# Mutating an antibody Fv against ribosomal protein bL21

A leucine set among charged neighbors, with an aspartate just before it and an arginine two places after, marks this strand-built site on bL21, a protein of the bacterial large ribosomal subunit.

Target sequence: MYAVVKTGGKEYKISKGDLVRVEKLEGKVGDQVTLSDVLMVSDEGQVQVGTPFLANTMITGEIVQEIKGKKVLTYKMKRRKNYRRFKGHRQTYTYLKVNDIQTGTME

Starting Fv: VH: QVQLQQWGAGLLKPSETLSLTCAVYGGSLKDVLLSWIRQPPGKGLEWIGEINLYGNTNYNPSLKSRVTMSVDTSKNQFSLKVSSVTAADTAVYFCARHDQYIMQDEVWGKGTTVTVSS VL: QSVLTQPPSASGTPGQRVSISCSGSSSMDGDYLVWWYQQLPGTAPKLLIFVNKFRPSGVPDRFSGSKSGTSASLAISGLRSEDEADYYCAAYVDSINAYVFGTGTKVTVL

Structure prediction before any mutation:
Amino acid sequence: MYAVVKTGGKEYKISKGDLVRVEKLEGKVGDQVTLSDVLMVSDEGQVQVGTPFLANTMITGEIVQEIKGKKVLTYKMKRRKNYRRFKGHRQTYTYLKVNDIQTGTME
Amino acid sequence: QVQLQQWGAGLLKPSETLSLTCAVYGGSLKDVLLSWIRQPPGKGLEWIGEINLYGNTNYNPSLKSRVTMSVDTSKNQFSLKVSSVTAADTAVYFCARHDQYIMQDEVWGKGTTVTVSS
Amino acid sequence: QSVLTQPPSASGTPGQRVSISCSGSSSMDGDYLVWWYQQLPGTAPKLLIFVNKFRPSGVPDRFSGSKSGTSASLAISGLRSEDEADYYCAAYVDSINAYVFGTGTKVTVL
């Protein structure tokens, strides 16, 4: 079983028990969080696709760490358009432990 | 599921260029880091460098002057070159694939033995 | 130079607990994250612990990781003969923008 969730402008293919590095989420280490912008779920060949999000589907997880200070080179930075403005920029990420993918049944 | 297969010349003379290739089967190059690691006989692991599908690299500072990595997205492959080899470059060379977001998702090749003659 | 220092060896009898330290050099920031790898003879390294303390699926819970400041530890409880292997820590070192492997520890089961 896996889901595709959208958070921080990015899409992630996740399963229960994954540790996922996402864009910063509101909260502290140890907080339980819920992600509701779920684009799809796949379970044993059964696929549900949202328009754009599934209404009765959410990802529950725990914030296990926040990371700062890693300089990240992107496709845009390879073109050197904003290199000087990006100097010293620190991206912040949340390490999220996926506890569950909660689906509404199509009863 | 994802598998890595690696190949390249196993025996080199000093001053030659080491060239290895790694193919990714059953997985995409999107959102991953592709790396090379080596292990001299009877010694520890040494990280050589990493590359993404856009060609962005980070190299071990101690090897940076001699190392070049490349990626061929059309073949789902990435490569390592080490110039001006010496006997100190004799090692087993591994390729690896690391997901940038799913932190436990990591796959290693089986290794390629490279020997630099004296 | 950035170095992750491990003891060269560790040993125990079956059923005992063995711990392996991984210490960053004084030049390393204390915020780094640690990976642990098990390498059986003649094989590629296998991911054992990631992000200081988490186990991938299929790694027994008798393997545990911890980190405090610049010091990390791998513990093997209920030691078994199949645990005889080389163990490496690894970390991304932000100041040099590179991964570094630890010096390695050979675990012997007596």
């Amino acid at each position: 079983m896996y889901a595709v969730v959208k958070t921080g402008g990015k899409e992630y293919k996740i399963s229960k028990g994954d540790l996922v590095r996402v864009e910063k989420l509101e909260g502290k280490v140890g907080d339980q969080v819920t992600l509701s912008d779920v684009l799809m779920v796949s379970d044993e060949g059964q696929v549900q696709v949202g328009t754009p999000f599934l209404a009765n589907t959410m990802i529950t997880g725990e914030i296990v760490q926040e990371i700062k200070g890693k300089k990240v080179l992107t496709y845009k930075m390879k073109r050197r358009k904003n290199y000087r403005r990006f100097k010293g920029h620190r991206q912040t990420y949340t390490y999220l432990k996926v506890n569950d993918i909660q689906t509404g049944t199509m009863e | 599921q994802v598998q890595l297969q690696q190949w390249g010349a196993g025996l080199l003379k000093p001053s030659e260029t080491l060239s290895l290739t790694c193919a990714v089967y059953g997985g995409s190059l999107k959102d991953v880091l592709l790396s090379w690691i080596r292990q001299p006989p009877g010694k520890g692991l040494e990280w050589i460098g990493e590359i993404n599908l856009y060609g962005n690299t980070n190299y071990n500072p101690s090897l940076k002057s001699r190392v070049t990595m490349s990626v061929d997205t059309s073949k789902n492959q990435f490569s390592l070159k080490v110039s001006s080899v010496t006997a100190a470059d004799t090692a087993v060379y591994f390729c690896a694939r690391h997901d940038q977001y799913i932190m436990q998702d990591e796959v290693w090749g089986k290794g390629t033995t490279v020997t630099v003659s004296s | 130079q950035s170095v992750l220092t491990q003891p060269p060896s560790a040993s125990g009898t079956p059923g005992q607990r063995v711990s392996i330290s991984c210490s960053g050099s004084s030049s390393m920031d204390g915020d780094y994250l640690v990976w642990w790898y098990q390498q059986l003879p003649g094989t590629a390294p296998k991911l054992l612990i990631f992000v200081n303390k988490f186990r991938p699926s299929g790694v027994p819970d008798r393997f545990s990781g911890s980190k405090s400041g610049t010091s990390a530890s791998l513990a093997i409880s209920g030691l078994r003969s199949e645990d005889e292997a080389d163990y490496y820590c690894a970390a991304y070192v932000d100041s040099i923008n590179a991964y570094v492997f630890g010096t390695g520890t050979k675990v012997t089961v007596l």

HC and LC denote the binder's heavy and light chains, each numbered sequentially. All complexes here are modeled, so both contacts and outcomes are predictions rather than measurements. Each variant is compared with the reference, meaning the best design so far.

## LC Phe54Trp

LC Phe54Trp leaves the binder's predicted hold on the target about as it was. This CDR-L2 position stays aromatic and seems to tolerate the larger ring. Neither design docks reliably enough to assign contacts, and the start remains the reference.

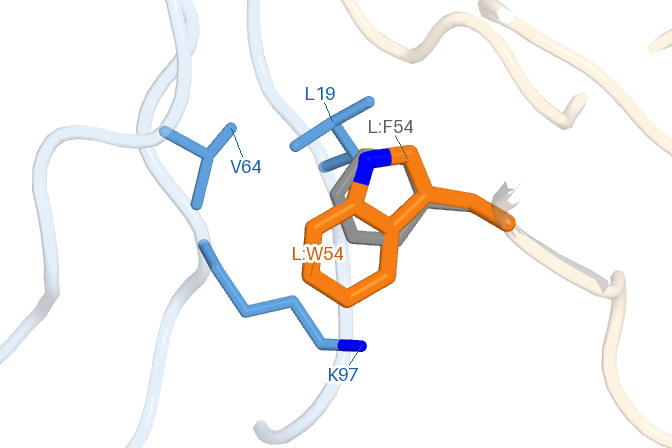
LC Phe54Trp is shown with the old side chain in gray, the new one in orange, and target Leu19, Val64 and Lys97 in blue. Throughout, dashed lines are the polar contacts of just the one model drawn; the text follows the consensus of the predictions, so the two can differ.

## LC Phe54Asp

In the LC Phe54Asp variant, the modeled interaction is weakened. A small carboxylate offers little nonpolar surface and is costly to bury, which may matter here, although the binder's placement is uncertain.

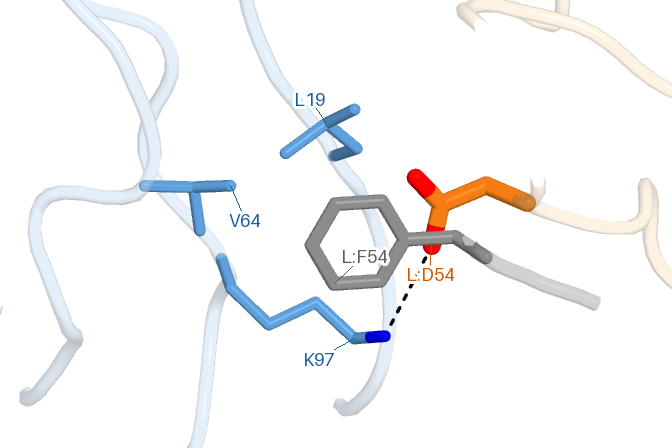
LC Phe54Asp is drawn with target Leu19, Val64 and Lys97.

## LC Tyr99Leu

Introducing LC Tyr99Leu lowers the predicted affinity. CDR-L3 loses an aromatic ring and a hydroxyl, but without a dependable complex there is no telling which is missed.

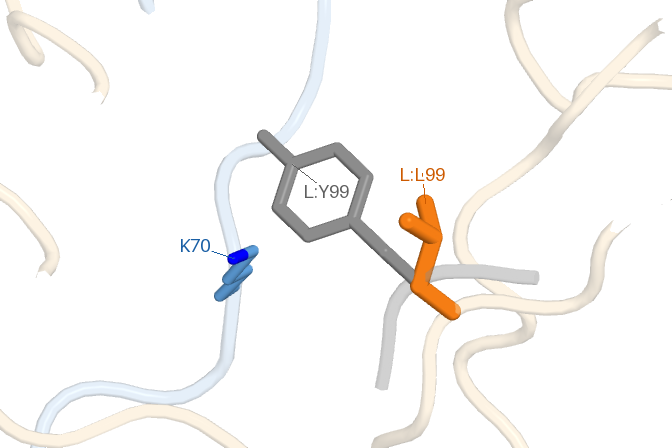
LC Tyr99Leu appears with target Lys70.

## LC Phe54Ile

LC Phe54Ile loosens the computed hold. Isoleucine is nonpolar but branches close to the backbone, so hydrophobicity alone seems insufficient at this position. The docking is still too uncertain to confirm that.

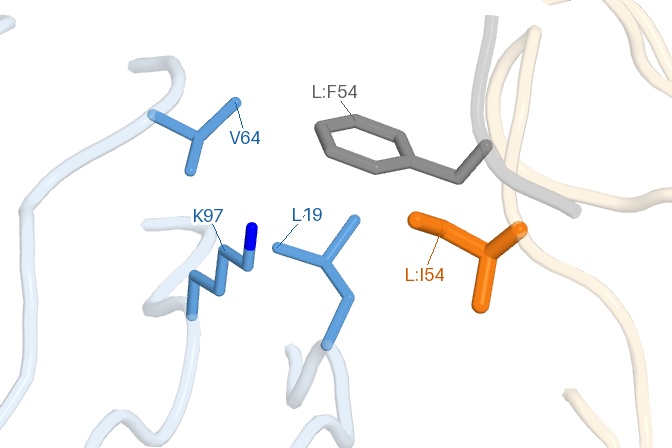
LC Phe54Ile is shown with target Leu19, Val64 and Lys97.

## LC Phe54Met

With LC Phe54Met, the predicted interaction is weaker, again without reliable contacts. Even a flexible nonpolar chain falls short of phenylalanine. Since only tryptophan keeps pace, the likely preference is for a broad aromatic face.

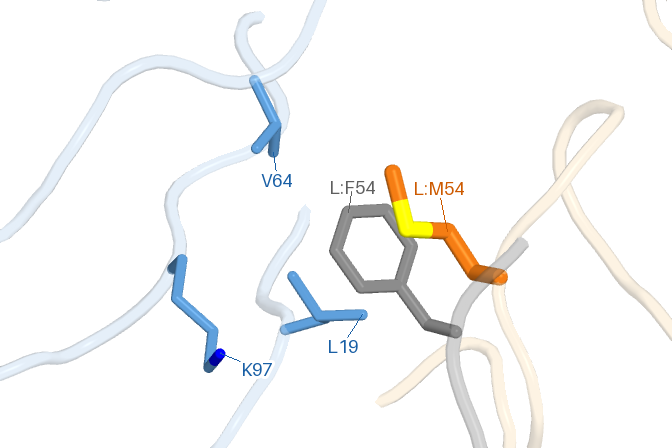
LC Phe54Met appears with target Leu19, Val64 and Lys97.

## HC Gln104Arg

Putting HC Gln104Arg into CDR-H3 lowers the expected affinity. A neutral amide becomes a longer, positively charged group, and the poorly defined complexes cannot separate the effect of size from that of charge.

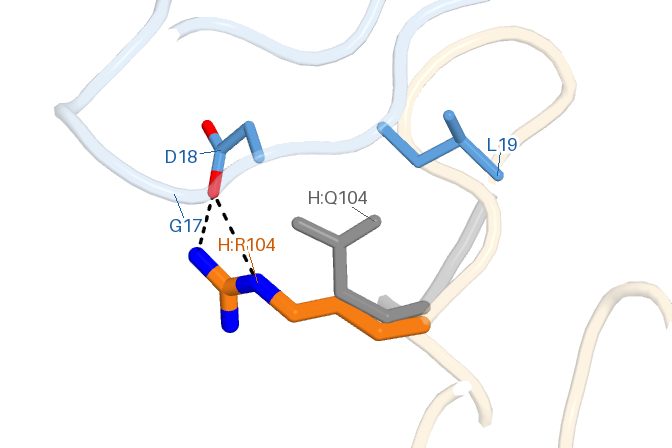
HC Gln104Arg is drawn with target Gly17, Asp18 and Leu19.

## HC Ile102Arg

HC Ile102Arg leaves the modeled hold looser. This CDR-H3 position may prefer a compact hydrophobic residue to a long cation, though neither model settles on a binding mode that could show why.

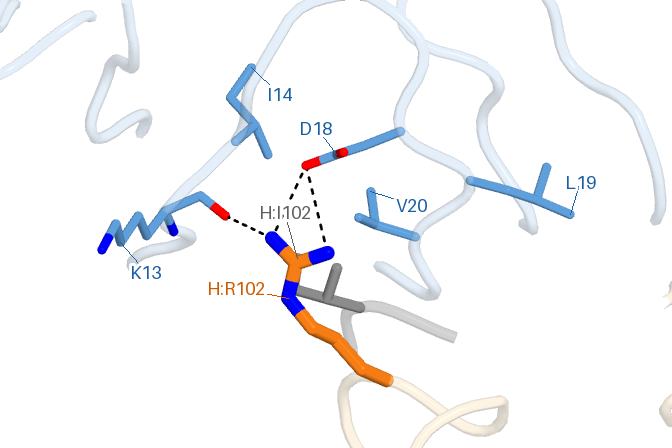
HC Ile102Arg is shown with target Lys13, Ile14, Asp18, Leu19 and Val20.

## LC Tyr92Gln

In the LC Tyr92Gln variant, the predicted interaction is strengthened. The binder now takes up a well-defined position, with the new CDR-L3 glutamine just grazing target Lys70. So slight a contact hardly explains the gain; perhaps removing the bulky ring lets the loops settle against the target. This variant becomes the reference.

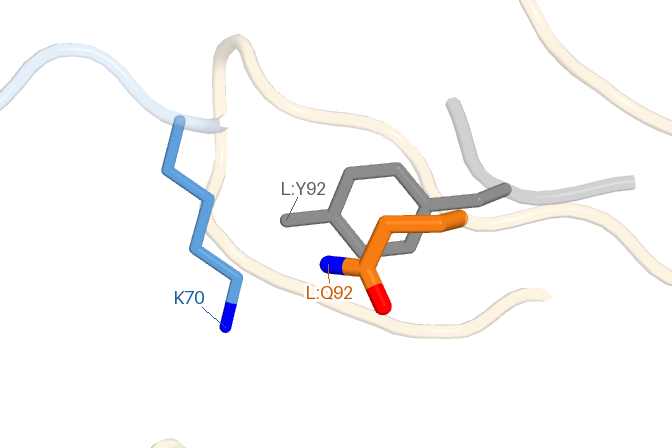
LC Tyr92Gln appears with target Lys70.

## LC Asp31Met

Introducing LC Asp31Met reduces the computed affinity. The CDR-L1 aspartate only brushes target Ile67, and methionine makes similarly faint contact with target Glu66 and Ile67. The longer nonpolar chain apparently finds too little to bury against to make up for the lost carboxylate.

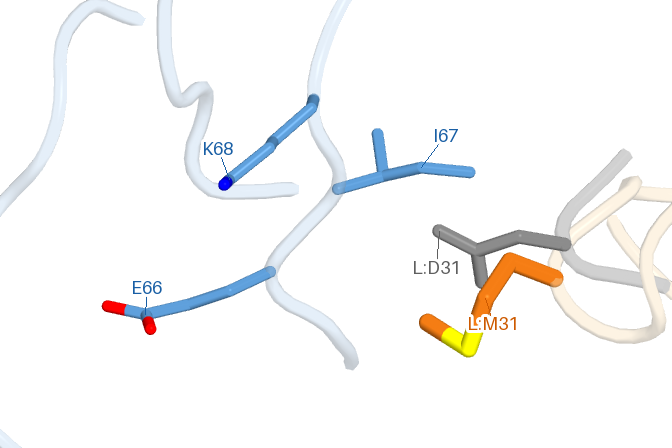
LC Asp31Met is drawn with target Glu66, Ile67 and Lys68.

## HC Gln104Ser

HC Gln104Ser makes the predicted hold far looser. In the reference, the glutamine lies against target Asp18 and hydrogen bonds to it, whereas the serine variant no longer docks convincingly. Serine is polar but probably too short to do the same job. Together with the arginine result, this suggests a need for glutamine's particular reach and neutral amide.

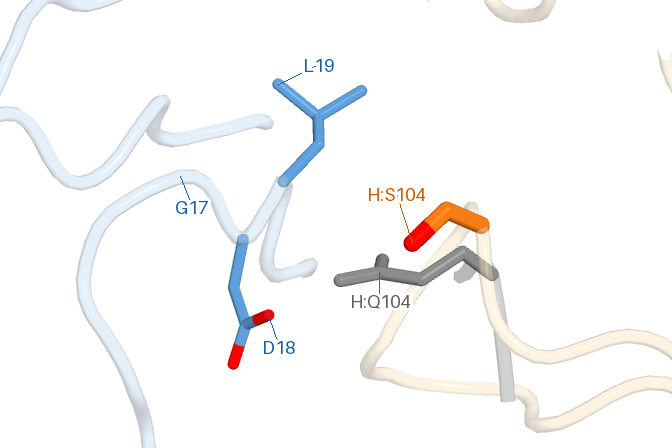
HC Gln104Ser is shown with target Gly17, Asp18 and Leu19.

## HC Tyr101Val

In the HC Tyr101Val variant, the modeled interaction is weakened. Like tyrosine, valine at this CDR-H3 position rests on target Tyr12 and makes a backbone-to-backbone hydrogen bond with target Arg21.

The differences lie elsewhere. LC Gln92 gains packing against target Lys70, but HC Met103 and LC Val51 lose theirs against target Leu19, as does LC Leu33 against target Tyr95. The ring may therefore help seat both chains.

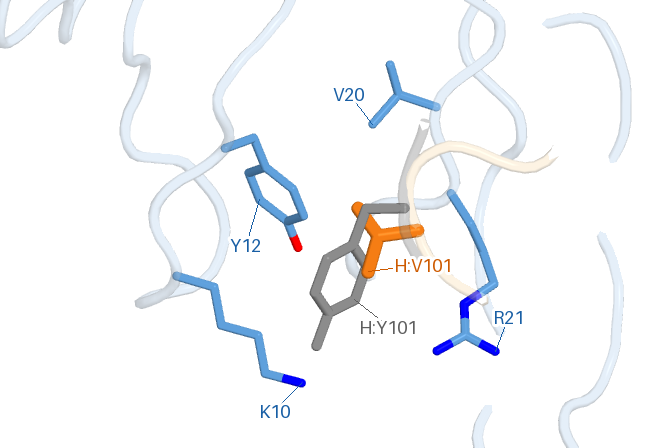
HC Tyr101Val appears with target Lys10, Tyr12, Val20 and Arg21.

## LC Leu33Phe

Introducing LC Leu33Phe sharply lowers the predicted affinity. The CDR-L1 leucine nestles against target Ile67 and Tyr95, and with phenylalanine the binder's placement becomes uncertain. Both residues are hydrophobic, so the likely problem is a rigid ring too large for the space.

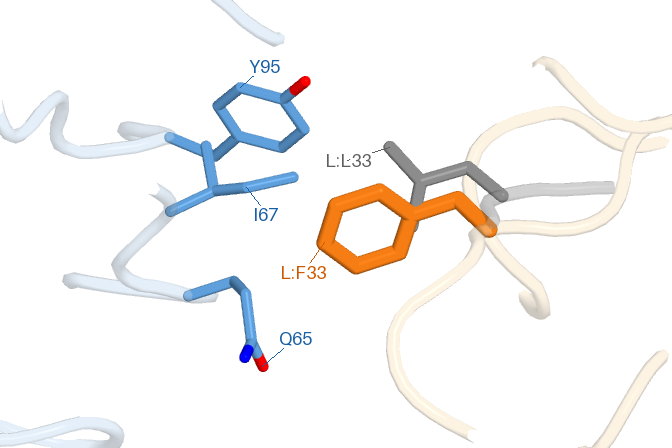
LC Leu33Phe is drawn with target Gln65, Ile67 and Tyr95.

## HC Tyr101Gly

HC Tyr101Gly leaves the computed hold much looser, with no trustworthy complex. Glycine has no side chain to lay on target Tyr12, and its flexibility may undermine the backbone bond to target Arg21. That would fit the milder loss with valine, which keeps both contacts.

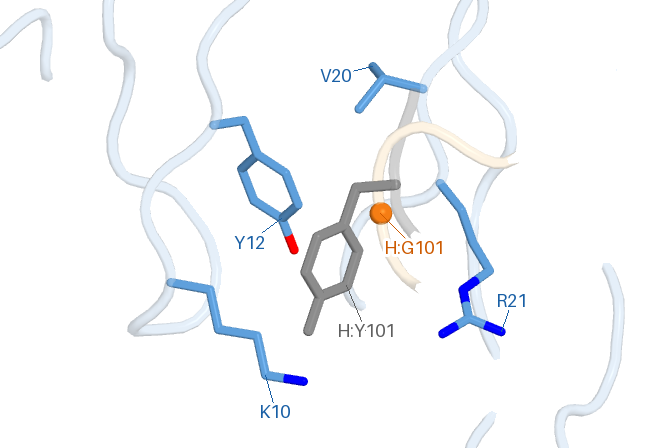
HC Tyr101Gly is shown with target Lys10, Tyr12, Val20 and Arg21.

## LC Asp94Gln

With LC Asp94Gln, the predicted interaction is weaker. The CDR-L3 aspartate sits against target Lys70 and forms a salt bridge with target Arg90. Glutamine keeps the packing and adds a hydrogen bond to that lysine's backbone, but it cannot form an ion pair. LC Asp31 picks up a bridge to target Arg90 instead, apparently without making up for the lost charge.

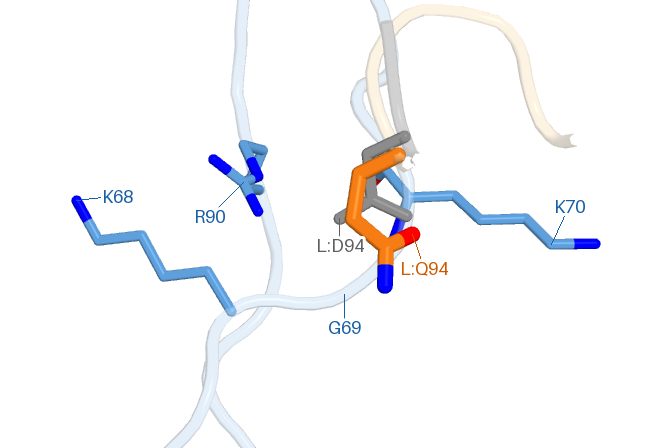
LC Asp94Gln appears with target Lys68, Gly69, Lys70 and Arg90.

## HC Gln100Glu

Introducing HC Gln100Glu raises the expected affinity. Either residue at this CDR-H3 position only skims target Arg21, although glutamate brings a complementary charge in nearly the same shape. Elsewhere, LC Asp31 now packs against target Ile67, and LC Asn97 hydrogen bonds to the backbone of target Lys71.

Longer-range attraction or a small shift in seating could account for the gain. The mutation joins LC Tyr92Gln in the reference.

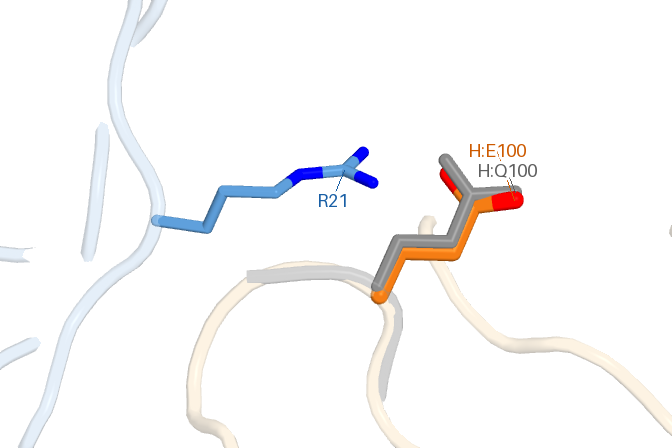
HC Gln100Glu is drawn with target Arg21.

## LC Asp31Ser

LC Asp31Ser loosens the modeled hold. Serine scarcely reaches target Ile67, where aspartate was packing. Also gone are the LC Asn97 bond to target Lys71 and a contact between HC Tyr101 and target Lys10. With methionine and serine both falling short, aspartate's combination of size and charge seems to matter.

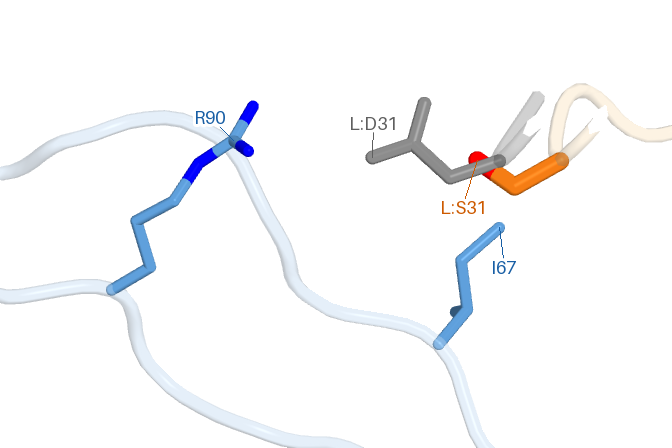
LC Asp31Ser is shown with target Ile67 and Arg90.

## HC Asp99Ser

In the HC Asp99Ser variant, the predicted interaction is greatly strengthened. Neither residue makes a lasting target contact, but the neighbors in CDR-H3 change theirs. HC Glu100 gains a backbone hydrogen bond to target Arg21, while HC Tyr101 and HC Gln104 bond to the backbones of target Lys13 and Gly17, respectively.

In exchange, HC Tyr101 comes off target Lys10, HC Ile102 comes off target Val20, and HC Gln104 gives up its hydrogen bond to target Asp18. The effect looks indirect: a small neutral residue may let the loop align better with the target strand. This mutation is carried forward too.

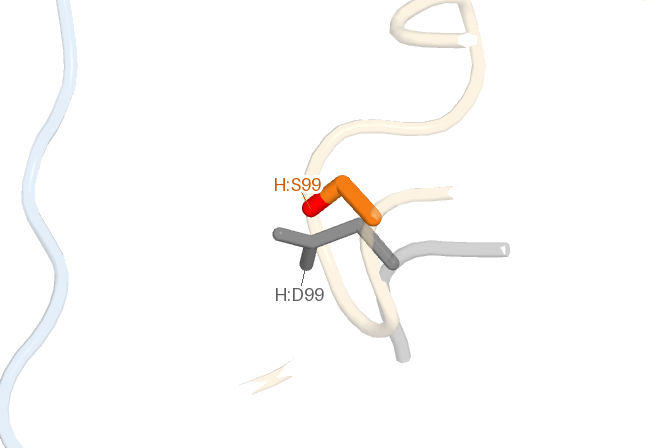
HC Asp99Ser is shown alone, with no target residue near enough to draw.

## HC Met103Leu

Introducing HC Met103Leu greatly lowers the computed affinity. The CDR-H3 methionine lies across target Leu19, Arg21 and Tyr95. Leucine keeps the latter two contacts and the backbone pairing with target Leu19, but no longer packs against that residue.

HC Gln104 also loses its bond to target Gly17 and its packing against target Asp18, while HC Ile102 regains target Val20. Methionine's unbranched, flexible chain probably fits where a branched one displaces the loop. The reference is unchanged.

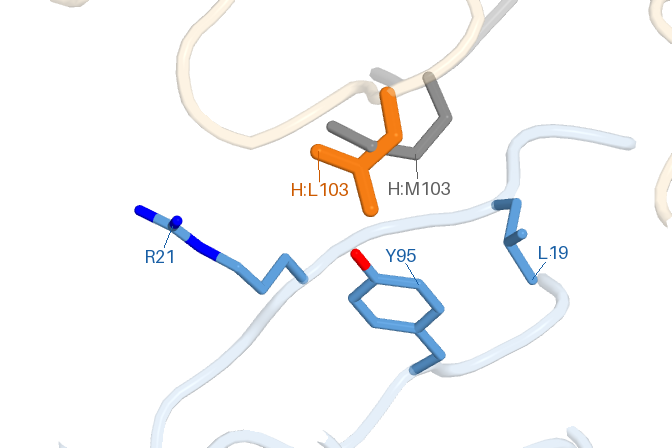
HC Met103Leu appears with target Leu19, Arg21 and Tyr95.

## The resulting design and what bL21 wants

The best design overall combines LC Tyr92Gln, HC Gln100Glu and HC Asp99Ser. It has a confidently modeled interface and is predicted to bind far better than the start.

Its sequence: VH: QVQLQQWGAGLLKPSETLSLTCAVYGGSLKDVLLSWIRQPPGKGLEWIGEINLYGNTNYNPSLKSRVTMSVDTSKNQFSLKVSSVTAADTAVYFCARHSEYIMQDEVWGKGTTVTVSS VL: QSVLTQPPSASGTPGQRVSISCSGSSSMDGDYLVWWYQQLPGTAPKLLIFVNKFRPSGVPDRFSGSKSGTSASLAISGLRSEDEADYYCAAQVDSINAYVFGTGTKVTVL

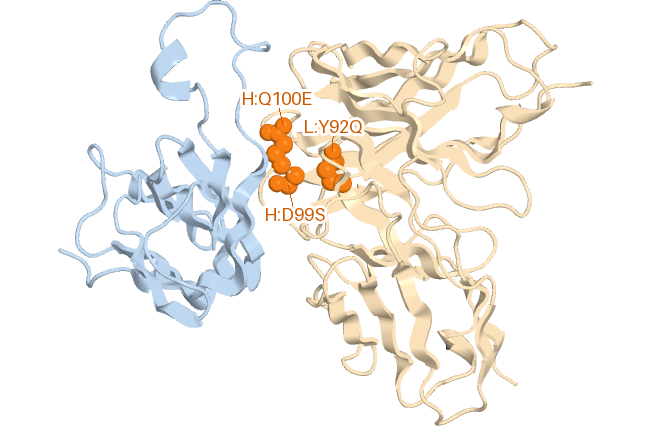
The whole complex is shown with the target in pale blue, the binder in pale orange, and side chains that differ from the start as orange spheres.

The predictions favor a CDR-H3 that pairs backbone to backbone with the target strand, HC Tyr101 with target Arg21 and HC Met103 with target Leu19. Its side chains matter as well: a tyrosine at HC 101 to cover target Tyr12, an isoleucine at HC 102 against target Asp18, a flexible methionine at HC 103, and a glutamine at HC 104 to reach the backbone of target Gly17 and Leu19.

From the light chain, the models favor well-fitted nonpolar packing. LC Phe50, Val51 and Phe54 gather around target Leu19, and LC Phe54 also meets target Val64, which may explain the preference for an aromatic ring there. Leucine at LC 33 suits target Ile67 and Tyr95.

Around this core, the predictions prefer acidic residues at HC 100, LC 31 and LC 94, glutamine over tyrosine at LC 92, and serine over aspartate at HC 99. They argue against arginine at HC 102 or 104, shortening HC 101 or 104, and a nonaromatic residue at LC 54. Even conservative-looking swaps deserve caution, since leucine at HC 103 and phenylalanine at LC 33 both carry large predicted costs.